Mutational analysis of a minibinder against a Vogesella DUF2218 protein

An arginine on a loop marked one edge of an otherwise largely helical site on the target, a DUF2218 domain-containing protein from Vogesella. The binder was a 77-residue minibinder. All structures and effects on binding were predicted by computation, and none was measured.

Target sequence: MIHYHALVATPHAGTYLFKLCKHFARKVPVEFDAQRGQVCFPYGNCVLESDAAGLRLRSSGESLAQVQQVMAVLDSHLALITRQAPLQIVWQPD

Starting binder: SLIDKEIEKLVDELAEALKKGEVSEDEALKIAAKFYLANGGKMRVLDKLAKEMIARKGVFEYDDEDDAAMSIIDFAQ

Computed backbone of the complex, before any changes:
């Protein structure tokens, strides 16, 4: 398993976590509450956590191409949600 | 603007086709995504599409504009 992580510093982490998880839940298996979510894509996984520091993201896949696909999906969806004041995800390998 | 009127017309046509059962929600989203890409994949076009879909309550079943926009982009990727 290949892992990448990011911290998106924002006071709105709980709102973003909820919107992302609820949206993805219509398409893929998702379990979430107010502080944590797990999204199970066919090609990999993403764990989302909301705390005082912001929105924490952990993406994983069996190959670089798979984890990159997970990261690309998170990049595009967060960019949509934050389009009025754009936030960028800076992914780091574990 | 001219693109805004084109978007309004497109969403009206999709809404009517959905009401008549002539297209599924996924088919309507694919059409919207194709229009978005054909017009340069611009965020403003995506935002306007999402706003018009949300304005037609009871026809498109999205929670809000963010949800509608994300649903469109899922078919553009």
């Amino acid at each position: 398993m290949i892992h990448y992580h990011a911290l998106v510093a924002t006071p709105h982490a709980g709102t973003y976590l909820f919107k992302l998880c609820k949206h993805f839940a219509r398409k893929v298996p998702v379990e979430f509450d107010a502080q944590r979510g797990q999204v199970c894509f066919p090609y990999g996984n993403c764990v989302l956590e909301s705390d005082a520091a912001g929105l924490r993201l952990r993406s994983s896949g069996e190959s670089l191409a798979q984890v990159q696909q997970v990261m690309a999906v998170l990049d595009s969806h967060l960019a949509l949600i934050t389009r009025q004041a754009p936030l960028q995800i800076v992914w780091q390998p574990d | 603007s001219l693109i805004d009127k084109e978007i309004e017309k497109l969403v009206d046509e999709l809404a009517e086709a959905l009401k008549k059962g002539e297209v599924s929600e996924d088919e309507a989203l694919k059409i919207a995504a194709k229009f978005y890409l054909a017009n340069g994949g611009k965020m403003r076009v995506l935002d306007k599409l999402a706003k018009e879909m949300i304005a037609r309550k009871g026809v498109f079943e999205y929670d809000d504009e963010d949800d509608a926009a994300m649903s469109i982009i899922d078919f553009a990727q």

In the starting model, binder Met70 on helix 4 lay against target His23, His77, Leu80 and Ile81. Around it, acidic binder residues paired with target Lys19, Lys22, Arg26 and the loop arginine, Arg83. Each mutant was made from, and compared with, the best design so far, termed the incumbent.

(1) Asp63Val, Glu65Tyr and Ala69Asp together gave a large predicted impairment. Binder Val63 still touched target Lys22 but could not keep the aspartate's salt bridge, while Tyr65, like the glutamate, only grazed target Arg83. Binder Asp69 gained a salt bridge to Arg83, where alanine had merely brushed target Leu80. Lost charge pairing or crowding of acids on helix 4 may have outweighed that gain.

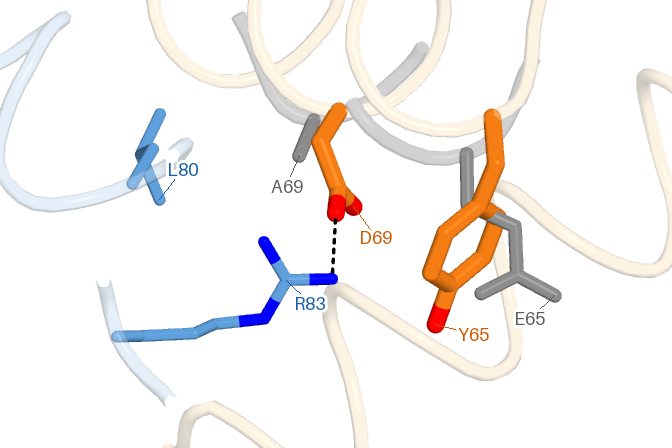
Ala69Asp and Glu65Tyr near target Leu80 and Arg83, with old side chains in gray, new ones in orange and target residues in blue. These views use one predicted model apiece and draw its polar contacts as dashes; the text goes by what most predictions agree on, which may be fewer bonds.

(2) Under Met43Gln, interaction with the target was predicted to be favored. On binder helix 3, methionine had rested against target Leu80 and Arg83, and glutamine kept only Arg83. Binder Ile73 also gained contact with target Ser76 and His77, while binder Asp66 left target Ile81. A polar amide of similar length may suit the charged arginine better than methionine does. This mutant became the incumbent.

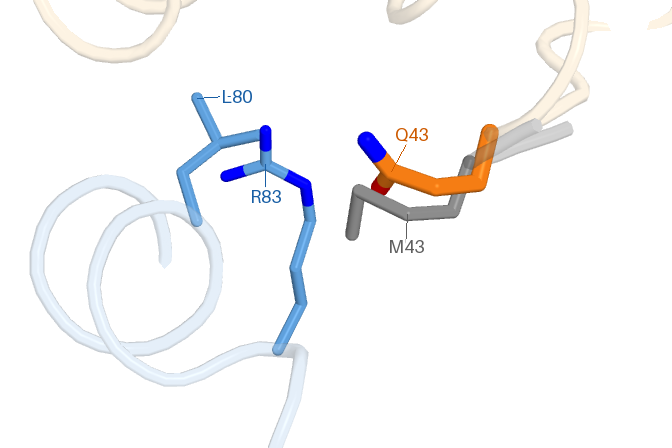
Met43Gln beside target Leu80 and Arg83.

(3) With Ile7Thr, Glu61Asp and Asp63Glu in place, the modelled target was engaged better than by the incumbent. Binder positions 7 and 61 made no lasting target contact before or after. In the binder loop, Asp63 had formed a salt bridge with target Lys22, whereas the longer Glu63 lay against both Lys22 and Phe18. That extra reach plausibly helped, although it was not tested alone. All three mutations were carried forward.

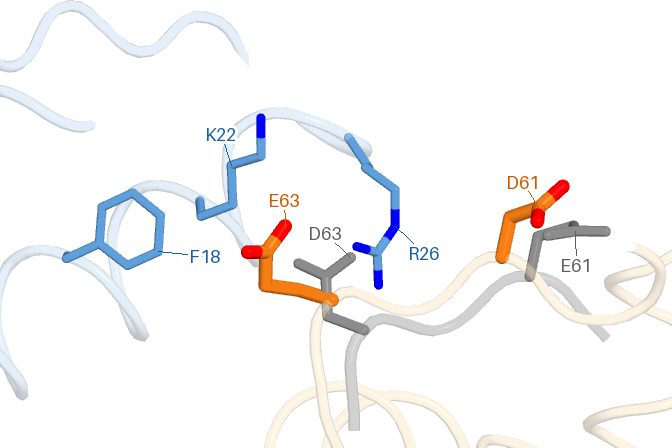
Asp63Glu and Glu61Asp with target Phe18, Lys22 and Arg26.

(4) Met70Thr, Ser71Glu and Ile73Met left a much weaker predicted binder. Binder Thr70 hydrogen-bonded to target His23 but no longer reached Ile81. Binder Glu71 replaced a hydrogen bond to target Arg26 with salt bridges to Arg26 and Lys27, and Met73 stayed on target Leu80. Binder Glu63 also lost target Lys22. The added polar contacts may have been poor compensation for reduced nonpolar packing at the center.

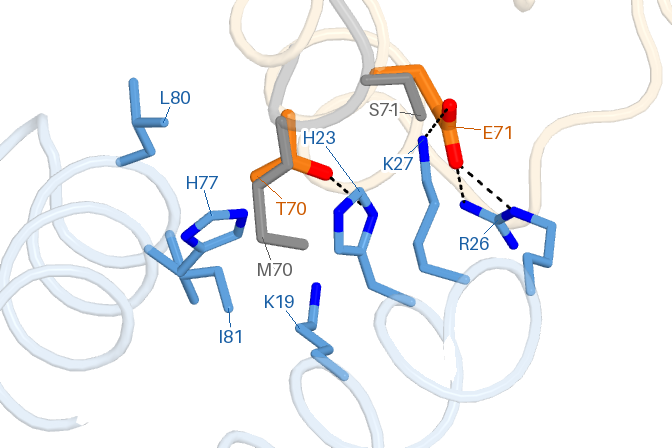
Met70Thr and Ser71Glu among target His23, Arg26, Lys27, His77, Leu80 and Ile81.

(5) For Gln43Ala, Glu63Met and Asp74Asn, the prediction was a severe impairment. The binder could not be placed reliably, so its new contacts were unknown. In the incumbent, binder Asp74 hydrogen-bonded to target His23 and His77 and formed a salt bridge with Lys27. Asparagine keeps the shape but lacks the charge, a possible cause alongside the lost acid at 63 and the shortened side chain at 43.

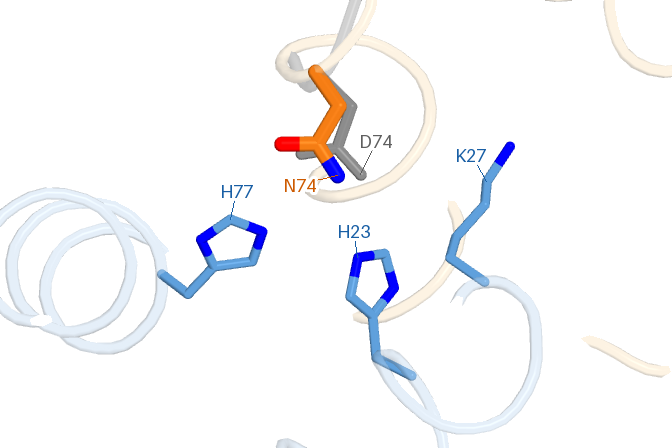
Asp74Asn with target His23, Lys27 and His77.

(6) Under Glu63Lys, Asp67Ser and Asp74Glu, binding was expected to be strongly disfavored. No dependable arrangement of the complex emerged. Binder Asp67 had hydrogen-bonded to target His23 and paired with Arg26, a pairing that uncharged serine cannot make. Lysine at 63 might be repelled by target Lys22, and glutamate at 74 might be too long for the aspartate's bonding geometry. These possibilities could not be separated.

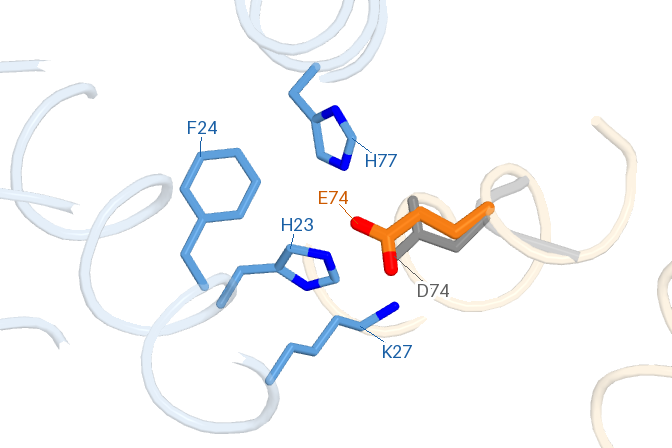
Asp74Glu, with the mutant overlaid on the earlier design's pose, near target His23, Phe24, Lys27 and His77.

(7) With Ala55Lys in place, the target was predicted to be engaged about as well as by the incumbent. Neither side chain at this position on binder helix 3 made sustained contact with the target, so the added charge probably lay too far away to matter. The mutation was not kept.

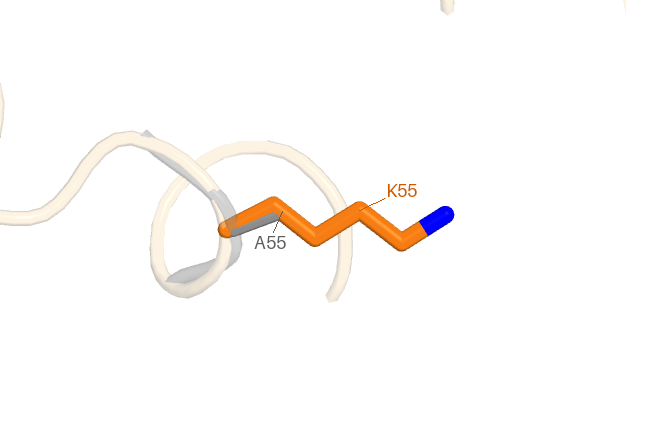
Ala55Lys, with no target residue close enough to be drawn.

(8) Gln43Asn, Glu63Tyr and Met70Leu left a weaker binder in the prediction. Each new residue kept its predecessor's target partners: Arg83 for Asn43, Phe18 and Lys22 for Tyr63, and His23, His77, Leu80 and Ile81 for Leu70. Binder Leu46 gained target Leu80, while binder Asp66 lost Ile81. The contacts did not clearly explain the decline, which may reflect altered side-chain shape or the charge removed at 63.

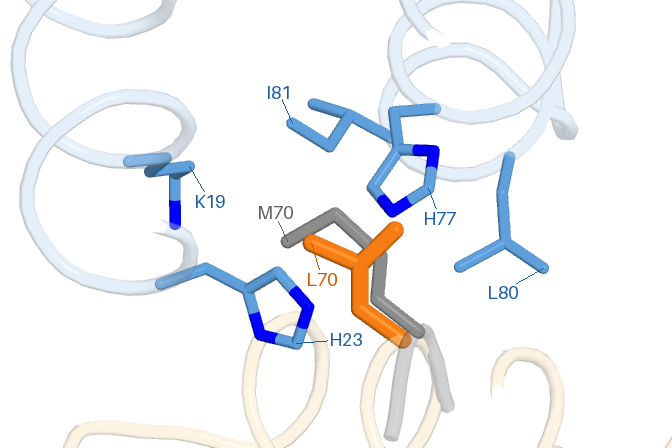
Met70Leu among target Lys19, His23, His77, Leu80 and Ile81.

(9) Lys5Glu, Gln43Met and Glu63Asp amounted to a large computed impairment. The two reversions restored starting contacts: binder Met43 lay on target Leu80 and Arg83, and binder Asp63 regained its salt bridge to target Lys22 but lost Phe18. Position 5, on binder helix 1, stayed out of the interface. The result supported a preference for Gln43 and Glu63, although the charge reversal at 5 could have contributed.

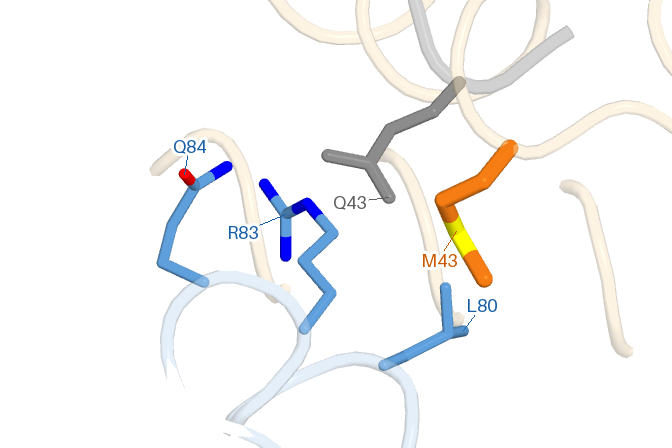
Gln43Met beside target Leu80, Arg83 and Gln84.

(10) Under Glu63Pro, Ala69Ile and Asp74Lys, the modelled interaction was heavily disfavored. The binder's placement was too uncertain to assign contacts. Lysine at 74 would put a positive charge where aspartate had paired with target Lys27, making repulsion a plausible cause. Proline could also have distorted the binder loop, and isoleucine added bulk where Ala69 had only skimmed target Leu80.

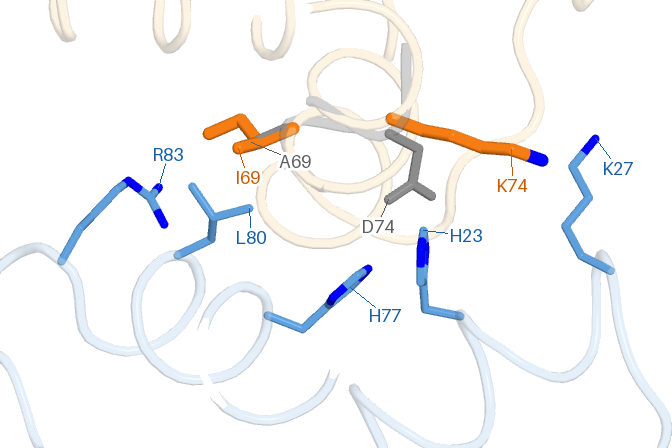
Asp74Lys and Ala69Ile with target His23, Lys27, His77, Leu80 and Arg83.

(11) With Gln43Tyr, Asp47His and Asp67Gln in place, predicted engagement was far worse than for the incumbent. Binder Tyr43 lay on target Ala79 and Leu80 instead of Arg83. Binder His47 touched Arg83 without the former salt bridge, and Gln67 scarcely reached target His23 and Arg26. Binder Met70 also lost target Leu80. New salt bridges from binder Glu63 to target Lys22 and from Glu65 to Arg83 apparently did not make up for these changes.

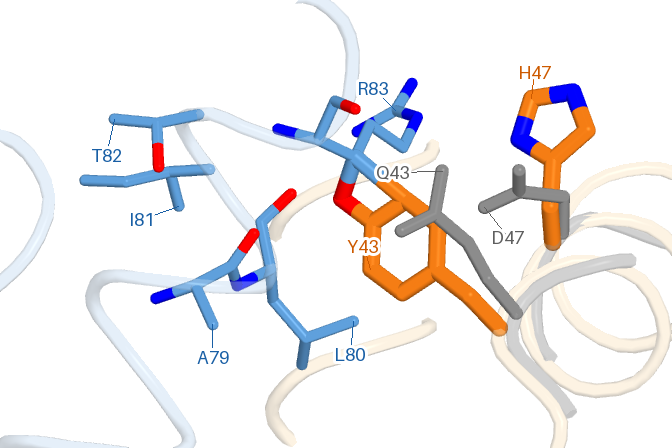
Gln43Tyr and Asp47His, with the old binder overlaid on the new pose, near target Ala79, Leu80 and Arg83.

(12) Val23Ile left a binder expected to be about equally good. This binder loop position had no persistent target contact with either residue, and an extra methylene there presumably changed little. The incumbent was retained.

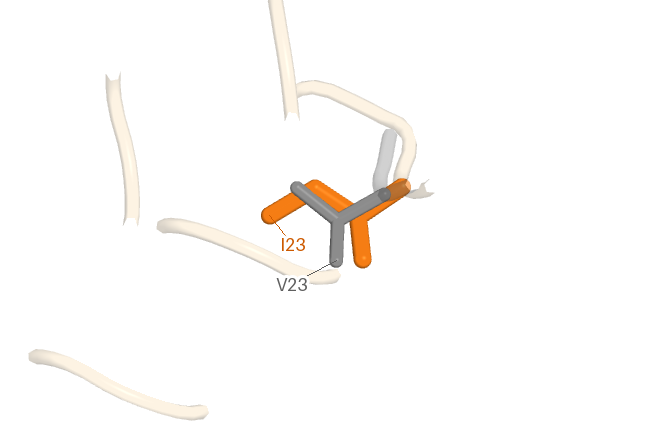
Binder Val23Ile, with no target residue near enough to show.

(13) Ser24Thr was a probable wash in the prediction. The neighboring binder loop position kept its hydroxyl, gained a methyl group and remained outside the interface, consistent with the lack of effect. It was not carried forward.

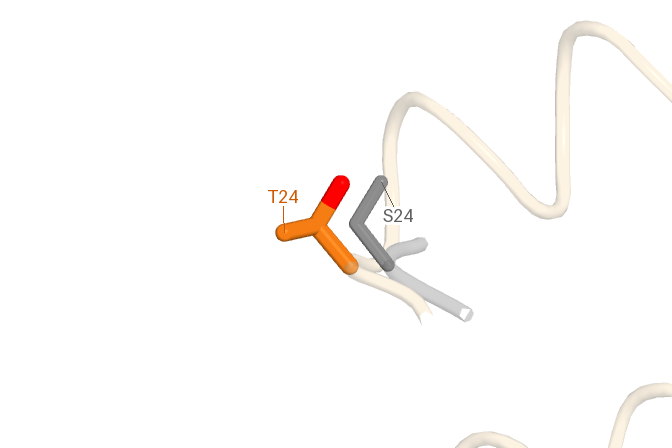
Binder Ser24Thr, with no target residue within drawing range.

(14) Under Asp47Lys, Met70Phe and Ile73Leu, interaction was computed to be strongly disfavored. Binder Lys47 lost the salt bridge to target Arg83 and lay on Leu80, while binder Gln43 lost its packing, and Asp66 its salt bridge, with the same arginine. Binder Phe70 kept methionine's partners and added target Leu20, and Leu73 shifted from target Leu80 to Ser76 and His77. The charge reversal may have broken the network around Arg83, although the bulkier ring could also have displaced helix 4.

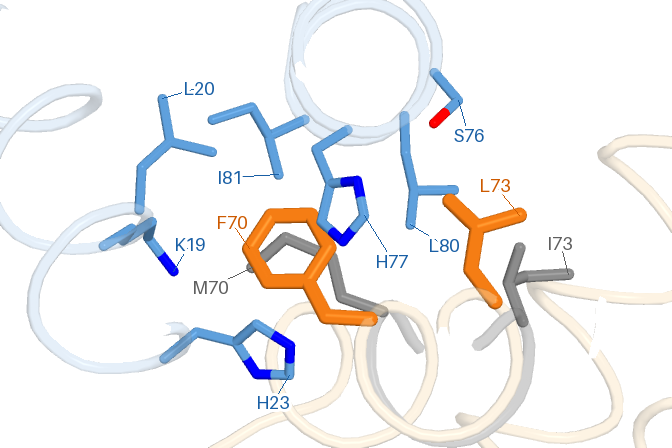
Met70Phe and Ile73Leu among target Leu20, His23, Ser76, His77, Leu80 and Ile81.

(15) With Asp66Glu in place, the modelled target was engaged far worse than by the incumbent. On binder helix 4, glutamate kept the salt bridges to target Lys19 and Arg83 and the packing against Lys19 and Ile81. However, binder Asp64 lost its salt bridge to Lys19, and binder Glu63 left target Phe18 while pairing with Lys22. Binder Ala69 and Ile73 gained contact with target Leu80 and Ser76, respectively. Since charge was unchanged, the extra length was the likely cause, perhaps by unsettling the adjacent binder loop.

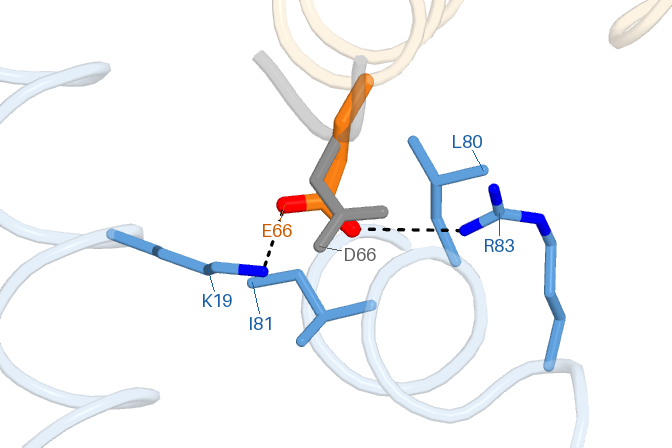
Asp66Glu with target Lys19, Leu80, Ile81 and Arg83.

(16) Lys20Ser, Lys48Arg and Phe75Met left a stronger predicted binder. These positions, on binder helices 1, 3 and 4, made no stable target contact before or after, so direct contacts did not explain the gain. An effect on the binder's own packing or net charge was possible, but no single mutation could be credited. All three were kept.

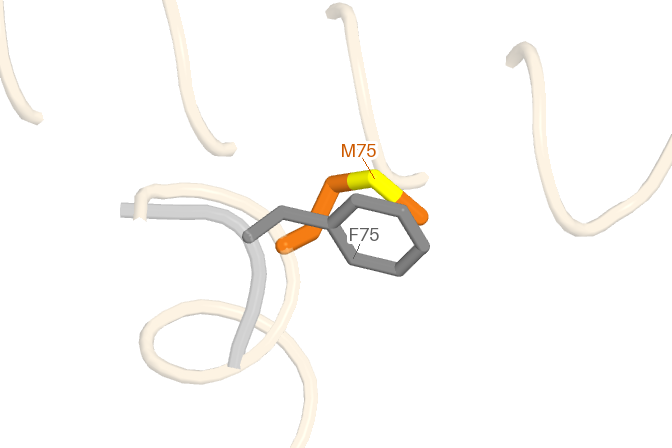
Phe75Met, with no target residue close enough to appear.

Mutant 16 was the best design overall, and its predicted binding was far better than that of the start. It carried Ile7Thr, Lys20Ser, Met43Gln, Lys48Arg, Glu61Asp, Asp63Glu and Phe75Met, and its interface was modelled with confidence.

Final binder: SLIDKETEKLVDELAEALKSGEVSEDEALKIAAKFYLANGGKQRVLDRLAKEMIARKGVFDYEDEDDAAMSIIDMAQ

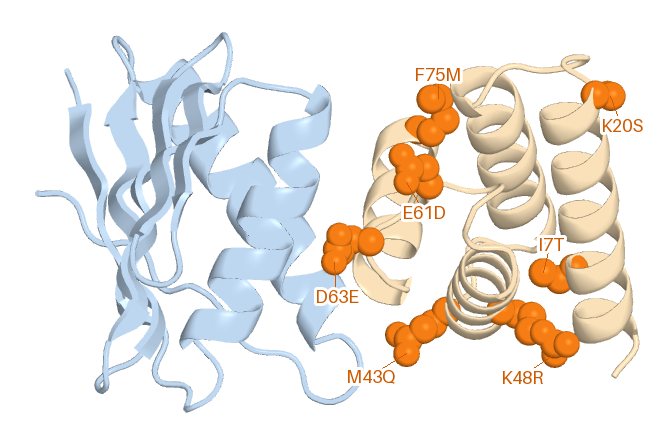
The whole final complex, with the target in pale blue, the binder in pale orange and side chains that differ from the start as orange spheres.

Overall, the predictions favored a nonpolar center surrounded by acids matched to the target's basic rim. At the center, flexible binder Met70 covered target His23, His77, Leu80 and Ile81, with binder Ile73 also on Leu80. Short acids carried most of the rim: binder Asp47 paired with target Arg83, Asp64 with Lys19, and Asp66 with both. Binder Asp67 hydrogen-bonded to target His23, and Asp74 engaged His23, His77 and Lys27. At the edges, the predictions preferred polar glutamine at binder position 43, against target Arg83, and probably glutamate at 63, reaching target Phe18 and Lys22.

The clearest change to avoid was lengthening binder Asp66, which alone caused a large predicted loss. Mutants that removed the acid at binder positions 47, 63 or 67, or replaced Met70 or Asp74, also fared worse, although always alongside other mutations. New salt bridges elsewhere did not rescue them, suggesting that the predictions favored well-placed acids of the proper length over added negative charge alone.